Scientist: The target is the UPF0435 protein BcerKBAB4_0386 from Bacillus mycoides: MDLSVKSEANVEYMVEAIKEKLRMVNAGAMRAASFNEEMYEDLRDIYEHVMKRETFSISEMQAITEELGTLIKK

The starting binder is a nanobody, numbered sequentially along its chain: EVQLQESGGGLVQAGGSLRLSCAASGSISSFFRMGWYRQAPGKQREVVAVIRKAGSTTYVDSVKGRFTISRDNAKNTVYLQMNSLKPEDTAVYYCNVRSLSEDPTNEWGKGTLVTVSS

The predicted pose of the binder on its target:
């Protein structure tokens, strides 16, 4: 997967990987179509951060979730 | 842990300009989000402007076209250029940074007062 190329498929891949890594249940608002395409690089920054770490504190997970929420279309 | 110090506030006439600065005690290049918030007397703190690590910016509608957020990573400083100031911009302005990998994940400055007279 070449994440340097902006696409809805890449957004879906990153979102699903984040959900799986963080074990997010019932995150219906986190669909690929919900994300502002102008913030693709912001989403990728979160994805890269999440994927390089093995563990997250409760406060870290909360912060990641809040930042993802700011990238969702209003 | 990083510490934030705001400066540049003061009294200005409506239509005037101010530039706020937020100096960080450490590197800001790794923070995911930096921003300016404000709190007017008797109101809740509200977001004014945010700049993200990748460079995207977000502004509250009431300041779009008048305020500009920017940063200088070499100086570990975030700026808010405020033009065409209105009395309703009167508030204490707070700097905030967000880290995704350290506790606390949110750090706040002490605030700087901006007063806009009519």
């Amino acid at each position: 997967m070449d994440l340097s190329v902006k696409s809805e498929a890449n957004v879906e891949y990153m979102v699903e990987a984040i959900k799986e890594k963080l074990r997010m249940v019932n995150a219906g608002a986190m669909r690929a179509a919900s994300f502002n395409e102008e913030m693709y690089e912001d989403l990728r920054d979160i994805y890269e951060h999440v994927m390089k770490r093995e563990t997250f504190s409760i406060s870290e997970m909360q912060a990641i979730t809040e930042e993802l929420g700011t990238l969702i279309k209003k | 842990e990083v510490q934030l110090q705001e400066s540049g506030g003061g009294l200005v006439q409506a239509g005037g300009s101010l530039r706020l600065s937020c100096a960080a005690s450490g590197s800001i290049s790794s923070f995911f989000r930096m921003g300016w918030y404000r709190q007017a007397p008797g109101k809740q703190r509200e977001v004014v402007a945010v700049i993200r690590k990748a460079g995207s910016t977000t502004y509250v509608d009431s300041v779009k076209g008048r305020f500009t957020i920017s940063r200088d990573n070499a100086k570990n400083t975030v700026y808010l250029q405020m033009n065409s100031l209105k009395p309703e911009d009167t508030a204490v302005y707070y700097c905030n940074v967000r880290s995704l990998s350290e506790d606390p994940t949110n750090e706040w400055g002490k605030g700087t007062l901006v007063t806009v007279s009519s």

Where does it sit?

Colleague: On a mostly helical, acidic surface. The binder's CDR2 lies near target D42, T70 and L71, its CDR1 against D45 and E67, and its CDR3 across H49 and the stretch from E60 to E67. All structures and outcomes here come from computation, not from measurement.

Scientist: What happens with S101->G and E102->P in CDR3?

Colleague: Predicted affinity is essentially unchanged, so the starting design remains the reference. Both old residues only graze the target, as does G101. P102 rests against target R53 and makes a backbone hydrogen bond to S57. Binder P104 gains contacts while T105 loses target A63, with no evident net benefit.

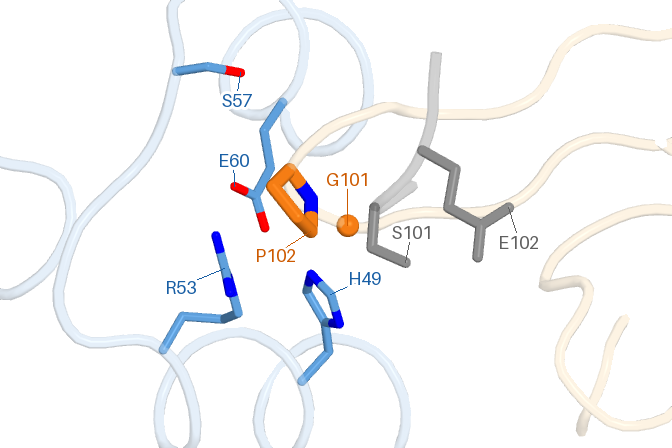
S101->G and E102->P near target H49, R53, S57 and E60, with the old binder overlaid on the new pose, old side chains gray, new ones orange and target residues blue. The close-ups each come from a single predicted structure, whose polar contacts are dashed; only those that persist from model to model count as bonds in the text.

Scientist: And R52->Y with K53->R, in CDR2?

Colleague: That design ranks better and becomes the reference. Y52 keeps the arginine's contacts with target D42 and L71 and its hydrogen bond to T70, and adds packing against M39. Binder R53 forms a salt bridge with target D45, which the lysine hardly reaches. Either substitution could contribute.

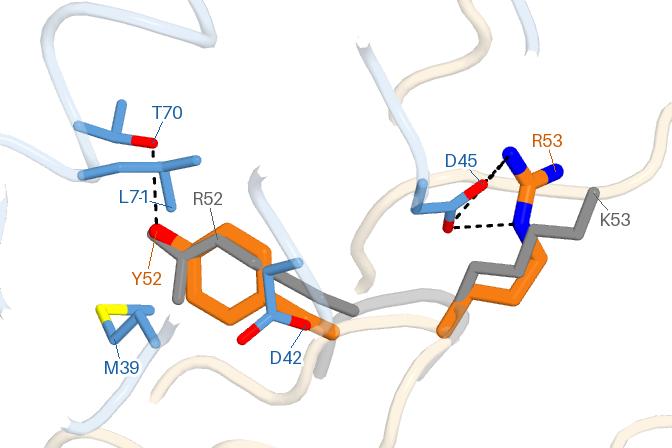
R52->Y and K53->R with target M39, D42, D45, T70 and L71.

Scientist: How about binder R53->Q with A54->P?

Colleague: The calculation strongly disfavors them and finds no reliable pose. In the reference, binder R53 pairs with target D45, and A54 sits against E41 and D42. Glutamine removes the charge and proline may distort the loop, but I can't separate those effects.

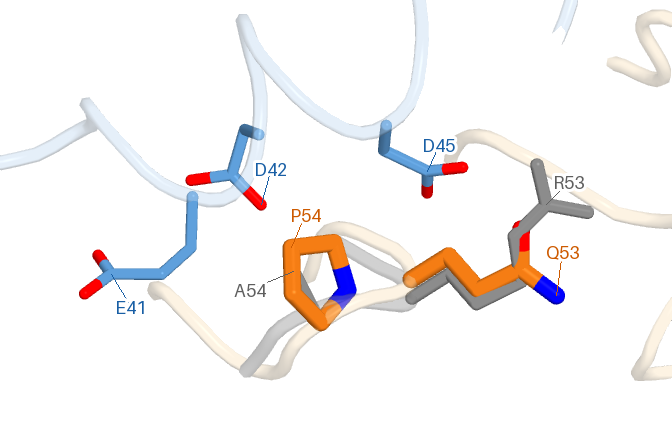
R53->Q and A54->P laid onto the earlier pose, beside target E41, D42 and D45.

Scientist: What about Y52->T together with R98->V in CDR3?

Colleague: Predicted affinity falls sharply, and the binder's placement becomes uncertain. Threonine is probably too short to span target M39, T70 and L71 as tyrosine does, and valine cannot replace R98's salt bridges with target E66 and E67. Either loss might suffice.

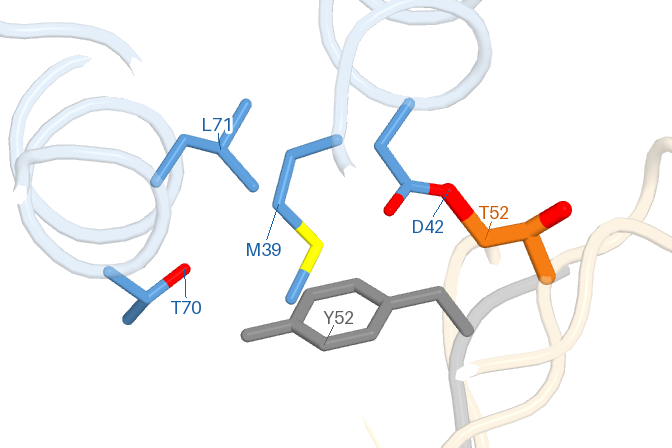
Y52->T with target M39, D42, T70 and L71.

Scientist: And E102->P alone?

Colleague: It is predicted to be helpful, and the reference now carries it. The glutamate's salt bridge with target R53 and backbone hydrogen bond to S57 disappear, and proline only brushes R53 and E60. However, binder S101 gains hydrogen bonds to target H49 and E60. Proline may reshape the loop favorably, and shedding a negative charge may suit this acidic surface.

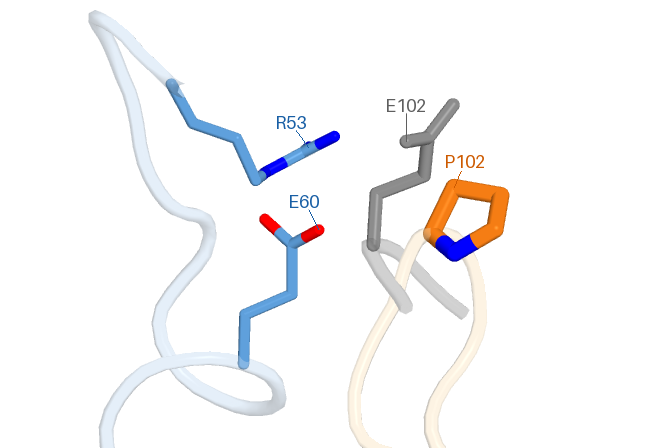
E102->P near target R53 and E60.

Scientist: Next door, what does S101->D do?

Colleague: It ranks worse. Aspartate gains a salt bridge with target R53 but gives up serine's hydrogen bonds to H49 and E60. A negative charge near E60 may cost more than the new pairing returns.

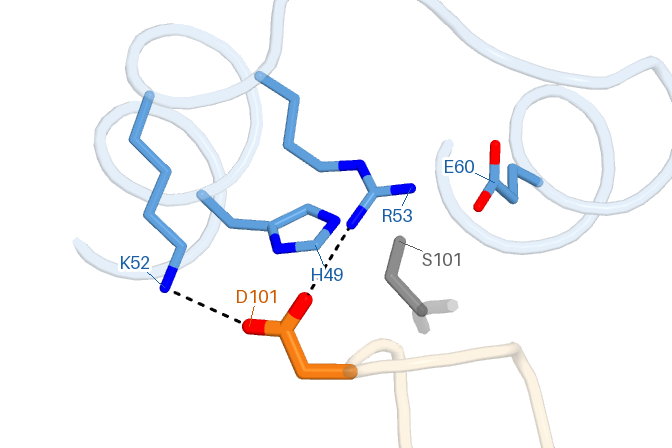
S101->D with target H49, K52, R53 and E60.

Scientist: What of F32->W in CDR1, with A54->Q?

Colleague: The pair is predicted to impair binding. W32 retains phenylalanine's packing against target D45, I46 and E67, adding contact with D42 and a hydrogen bond to E67. Q54 still touches E41 and D42 and adds a hydrogen bond to D45. These extra contacts don't explain the decline.

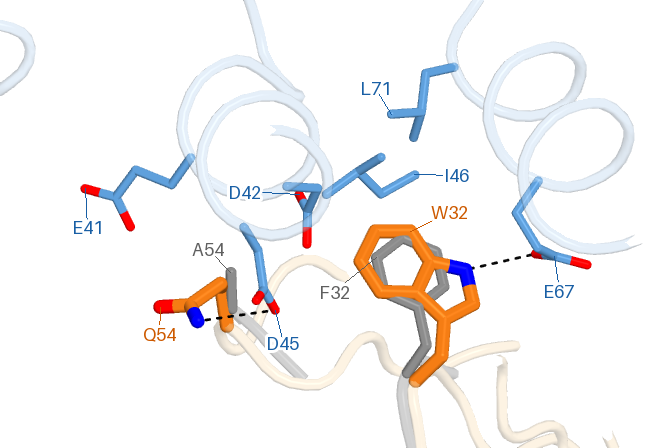
F32->W and A54->Q among target E41, D42, D45, I46, E67 and L71.

Scientist: And T58->N in CDR2?

Colleague: The calculation disfavors it. Threonine lies against target M39, whereas asparagine only skims M39 and K74. Binder S56 gains a hydrogen bond to the backbone of target E38, but that apparently doesn't compensate. Threonine's methyl group probably suits the nonpolar methionine better than an amide does.

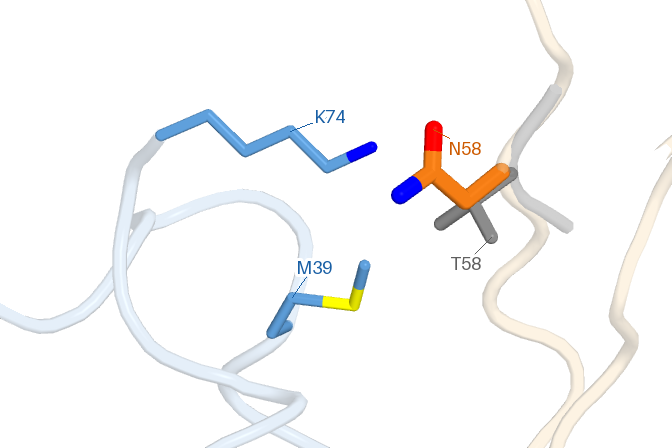
T58->N beside target M39 and K74.

Scientist: How does binder R53->F fare?

Colleague: It ranks far worse, with no dependable pose. Phenylalanine offers bulk but cannot form the salt bridge with target D45, which suggests that this position needs positive charge.

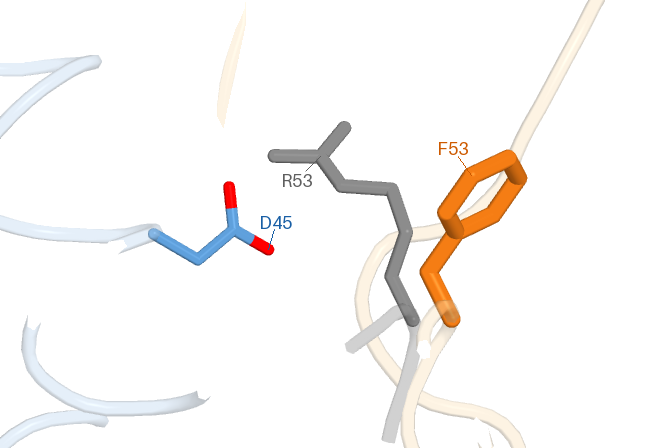
R53->F laid onto the earlier pose, beside target D45.

Scientist: And L100->V in CDR3?

Colleague: That is predicted to be very harmful, and no convincing complex emerges. Leucine nestles against target H49, A63 and E67. Valine is also hydrophobic, but it is shorter and branches nearer the backbone, so it probably cannot fill the same space.

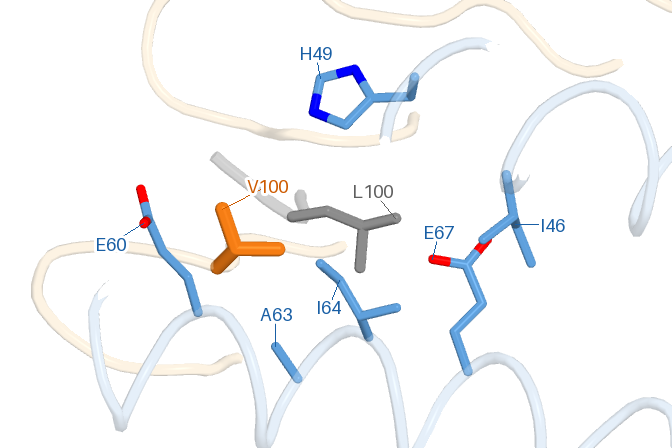
L100->V among target I46, H49, E60, A63, I64 and E67.

Scientist: What about I28->L in CDR1, with S101->G?

Colleague: Predicted affinity rises, and both substitutions enter the reference. Neither residue at 28 makes lasting target contact. Glycine loses serine's hydrogen bonds to target H49 and E60, while binder P102 now leans on target R53 and hydrogen-bonds through its backbone to S57. Binder R98 and L100 lose some packing. Glycine may let the loop settle differently, but it brings no clear gain alongside P102 in the starting design, so the credit is uncertain.

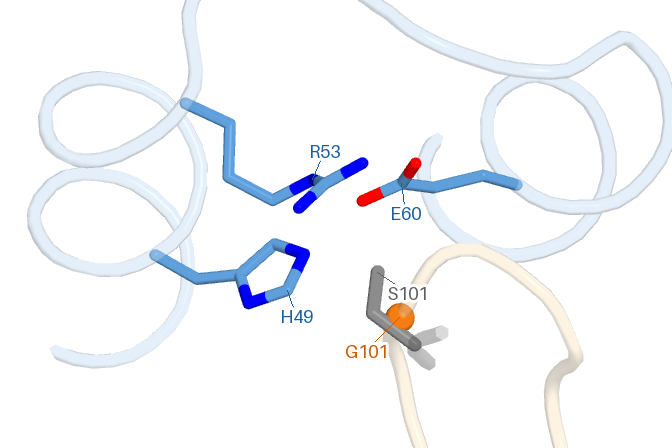
S101->G near target H49, R53 and E60.

Scientist: Back in CDR2, what does Y52->D do?

Colleague: It is strongly disfavored, leaving no trustworthy pose. Aspartate lacks the ring that covers target M39 and L71 and probably cannot reach T70. It would also place a negative charge near target D42.

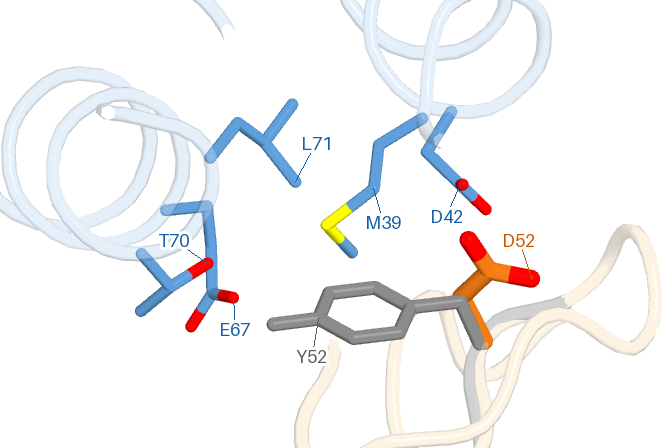
Y52->D laid onto the earlier pose, with target M39, D42, E67, T70 and L71.

Scientist: And Y52->E, with P104->A in CDR3?

Colleague: This design ranks far worse and cannot be placed reliably. Glutamate is longer than aspartate but again trades the ring for an acid. Alanine removes the proline that lies against target S59, E60 and A63. Without P104->A alone, its share is unknown.

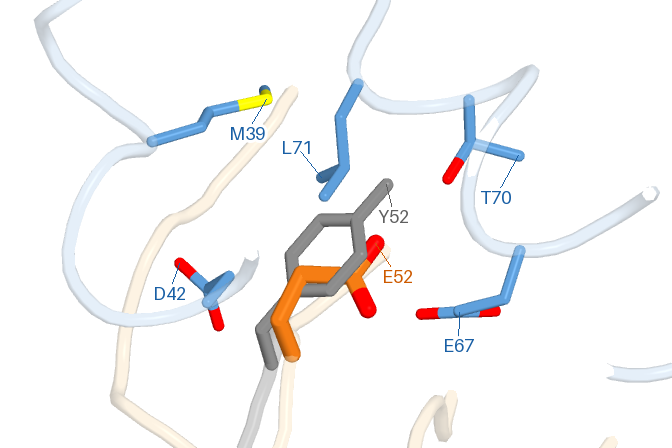
Y52->E with target M39, D42, E67, T70 and L71.

Scientist: What about S30->E in CDR1?

Colleague: It is predicted to be harmless but no improvement, so the reference keeps serine. Neither side chain engages the target consistently, which probably explains why an acid is tolerated here.

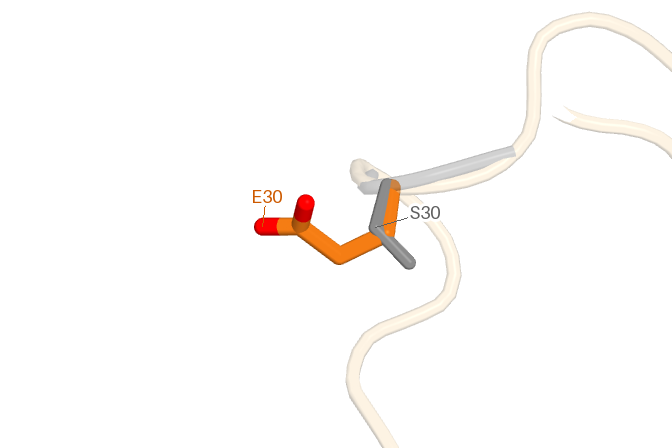
S30->E, with no target residue close enough to draw.

Scientist: And F32->M with R98->K?

Colleague: Together they are predicted to impair binding severely, and the pose is unresolved. Methionine replaces a flat ring lying against target D45, I46 and E67. Lysine keeps the charge, but may not bridge target E66 and E67 as arginine's broader tip does. Either could be responsible.

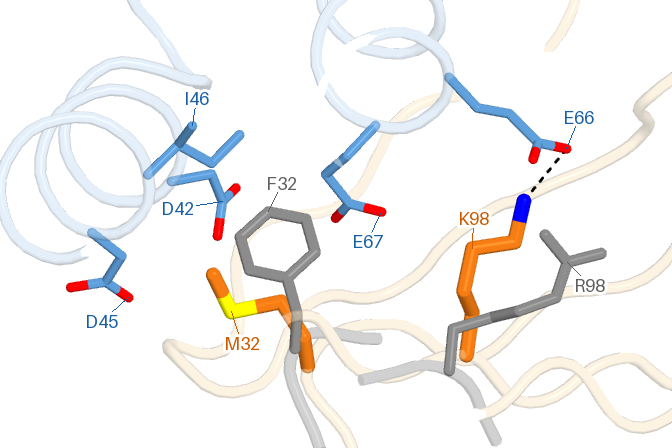
F32->M and R98->K with target D42, D45, I46, E66 and E67.

Scientist: How do Y52->G and S56->G do?

Colleague: Predicted affinity drops steeply. G52 only grazes target D42, losing tyrosine's contacts with M39, T70 and L71. Binder positions 56 and 58 also lose M39. The backbone at binder 53, 54 and 56 hydrogen-bonds to target D42, but apparently cannot replace that packing.

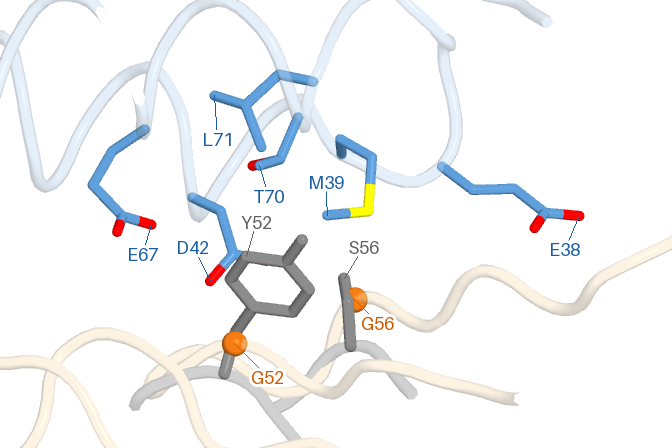
Y52->G and S56->G with target E38, M39, D42, E67, T70 and L71.

Scientist: And binder R53->S?

Colleague: It ranks far worse, without a credible pose. Serine is short and neutral, so it cannot form the salt bridge with target D45. As with phenylalanine, lost charge is the likely reason.

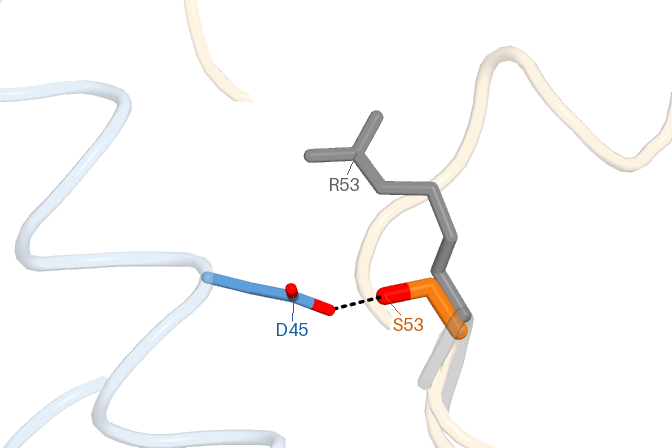
R53->S beside target D45.

Scientist: Which design is best overall?

Colleague: The one carrying I28->L, R52->Y, K53->R, S101->G and E102->P. It ranks far better than the start, though its predicted interface is only moderately confident.

Its sequence is: EVQLQESGGGLVQAGGSLRLSCAASGSLSSFFRMGWYRQAPGKQREVVAVIYRAGSTTYVDSVKGRFTISRDNAKNTVYLQMNSLKPEDTAVYYCNVRSLGPDPTNEWGKGTLVTVSS

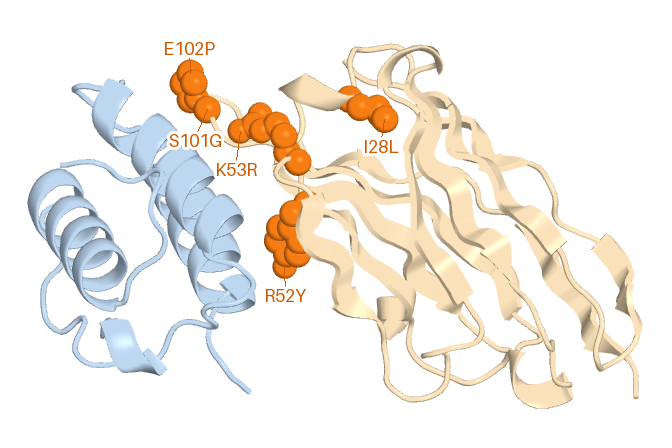
The whole final complex, with the target pale blue, the binder pale orange and side chains that differ from the start as orange spheres.

Scientist: So what does this target want from a binder?

Colleague: The predictions favor positive charges facing its acids: binder R53 at target D45, and R33 and R98 around E66 and E67. They favor tyrosine at binder 52, spanning target M39 and L71 and hydrogen-bonding to T70, with T58 also against M39. In CDR3, they favor leucine at 100 against target H49, A63 and I64, followed by glycine and proline. Binder F32, A54, S56 and P104 complete the interface, although none is varied alone, and neither is R33 or R98.

The calculation argues against small or acidic residues at binder 52, neutral ones at 53, asparagine at 58, valine at 100 and aspartate at 101. An added hydrogen bond or salt bridge does not by itself raise predicted affinity.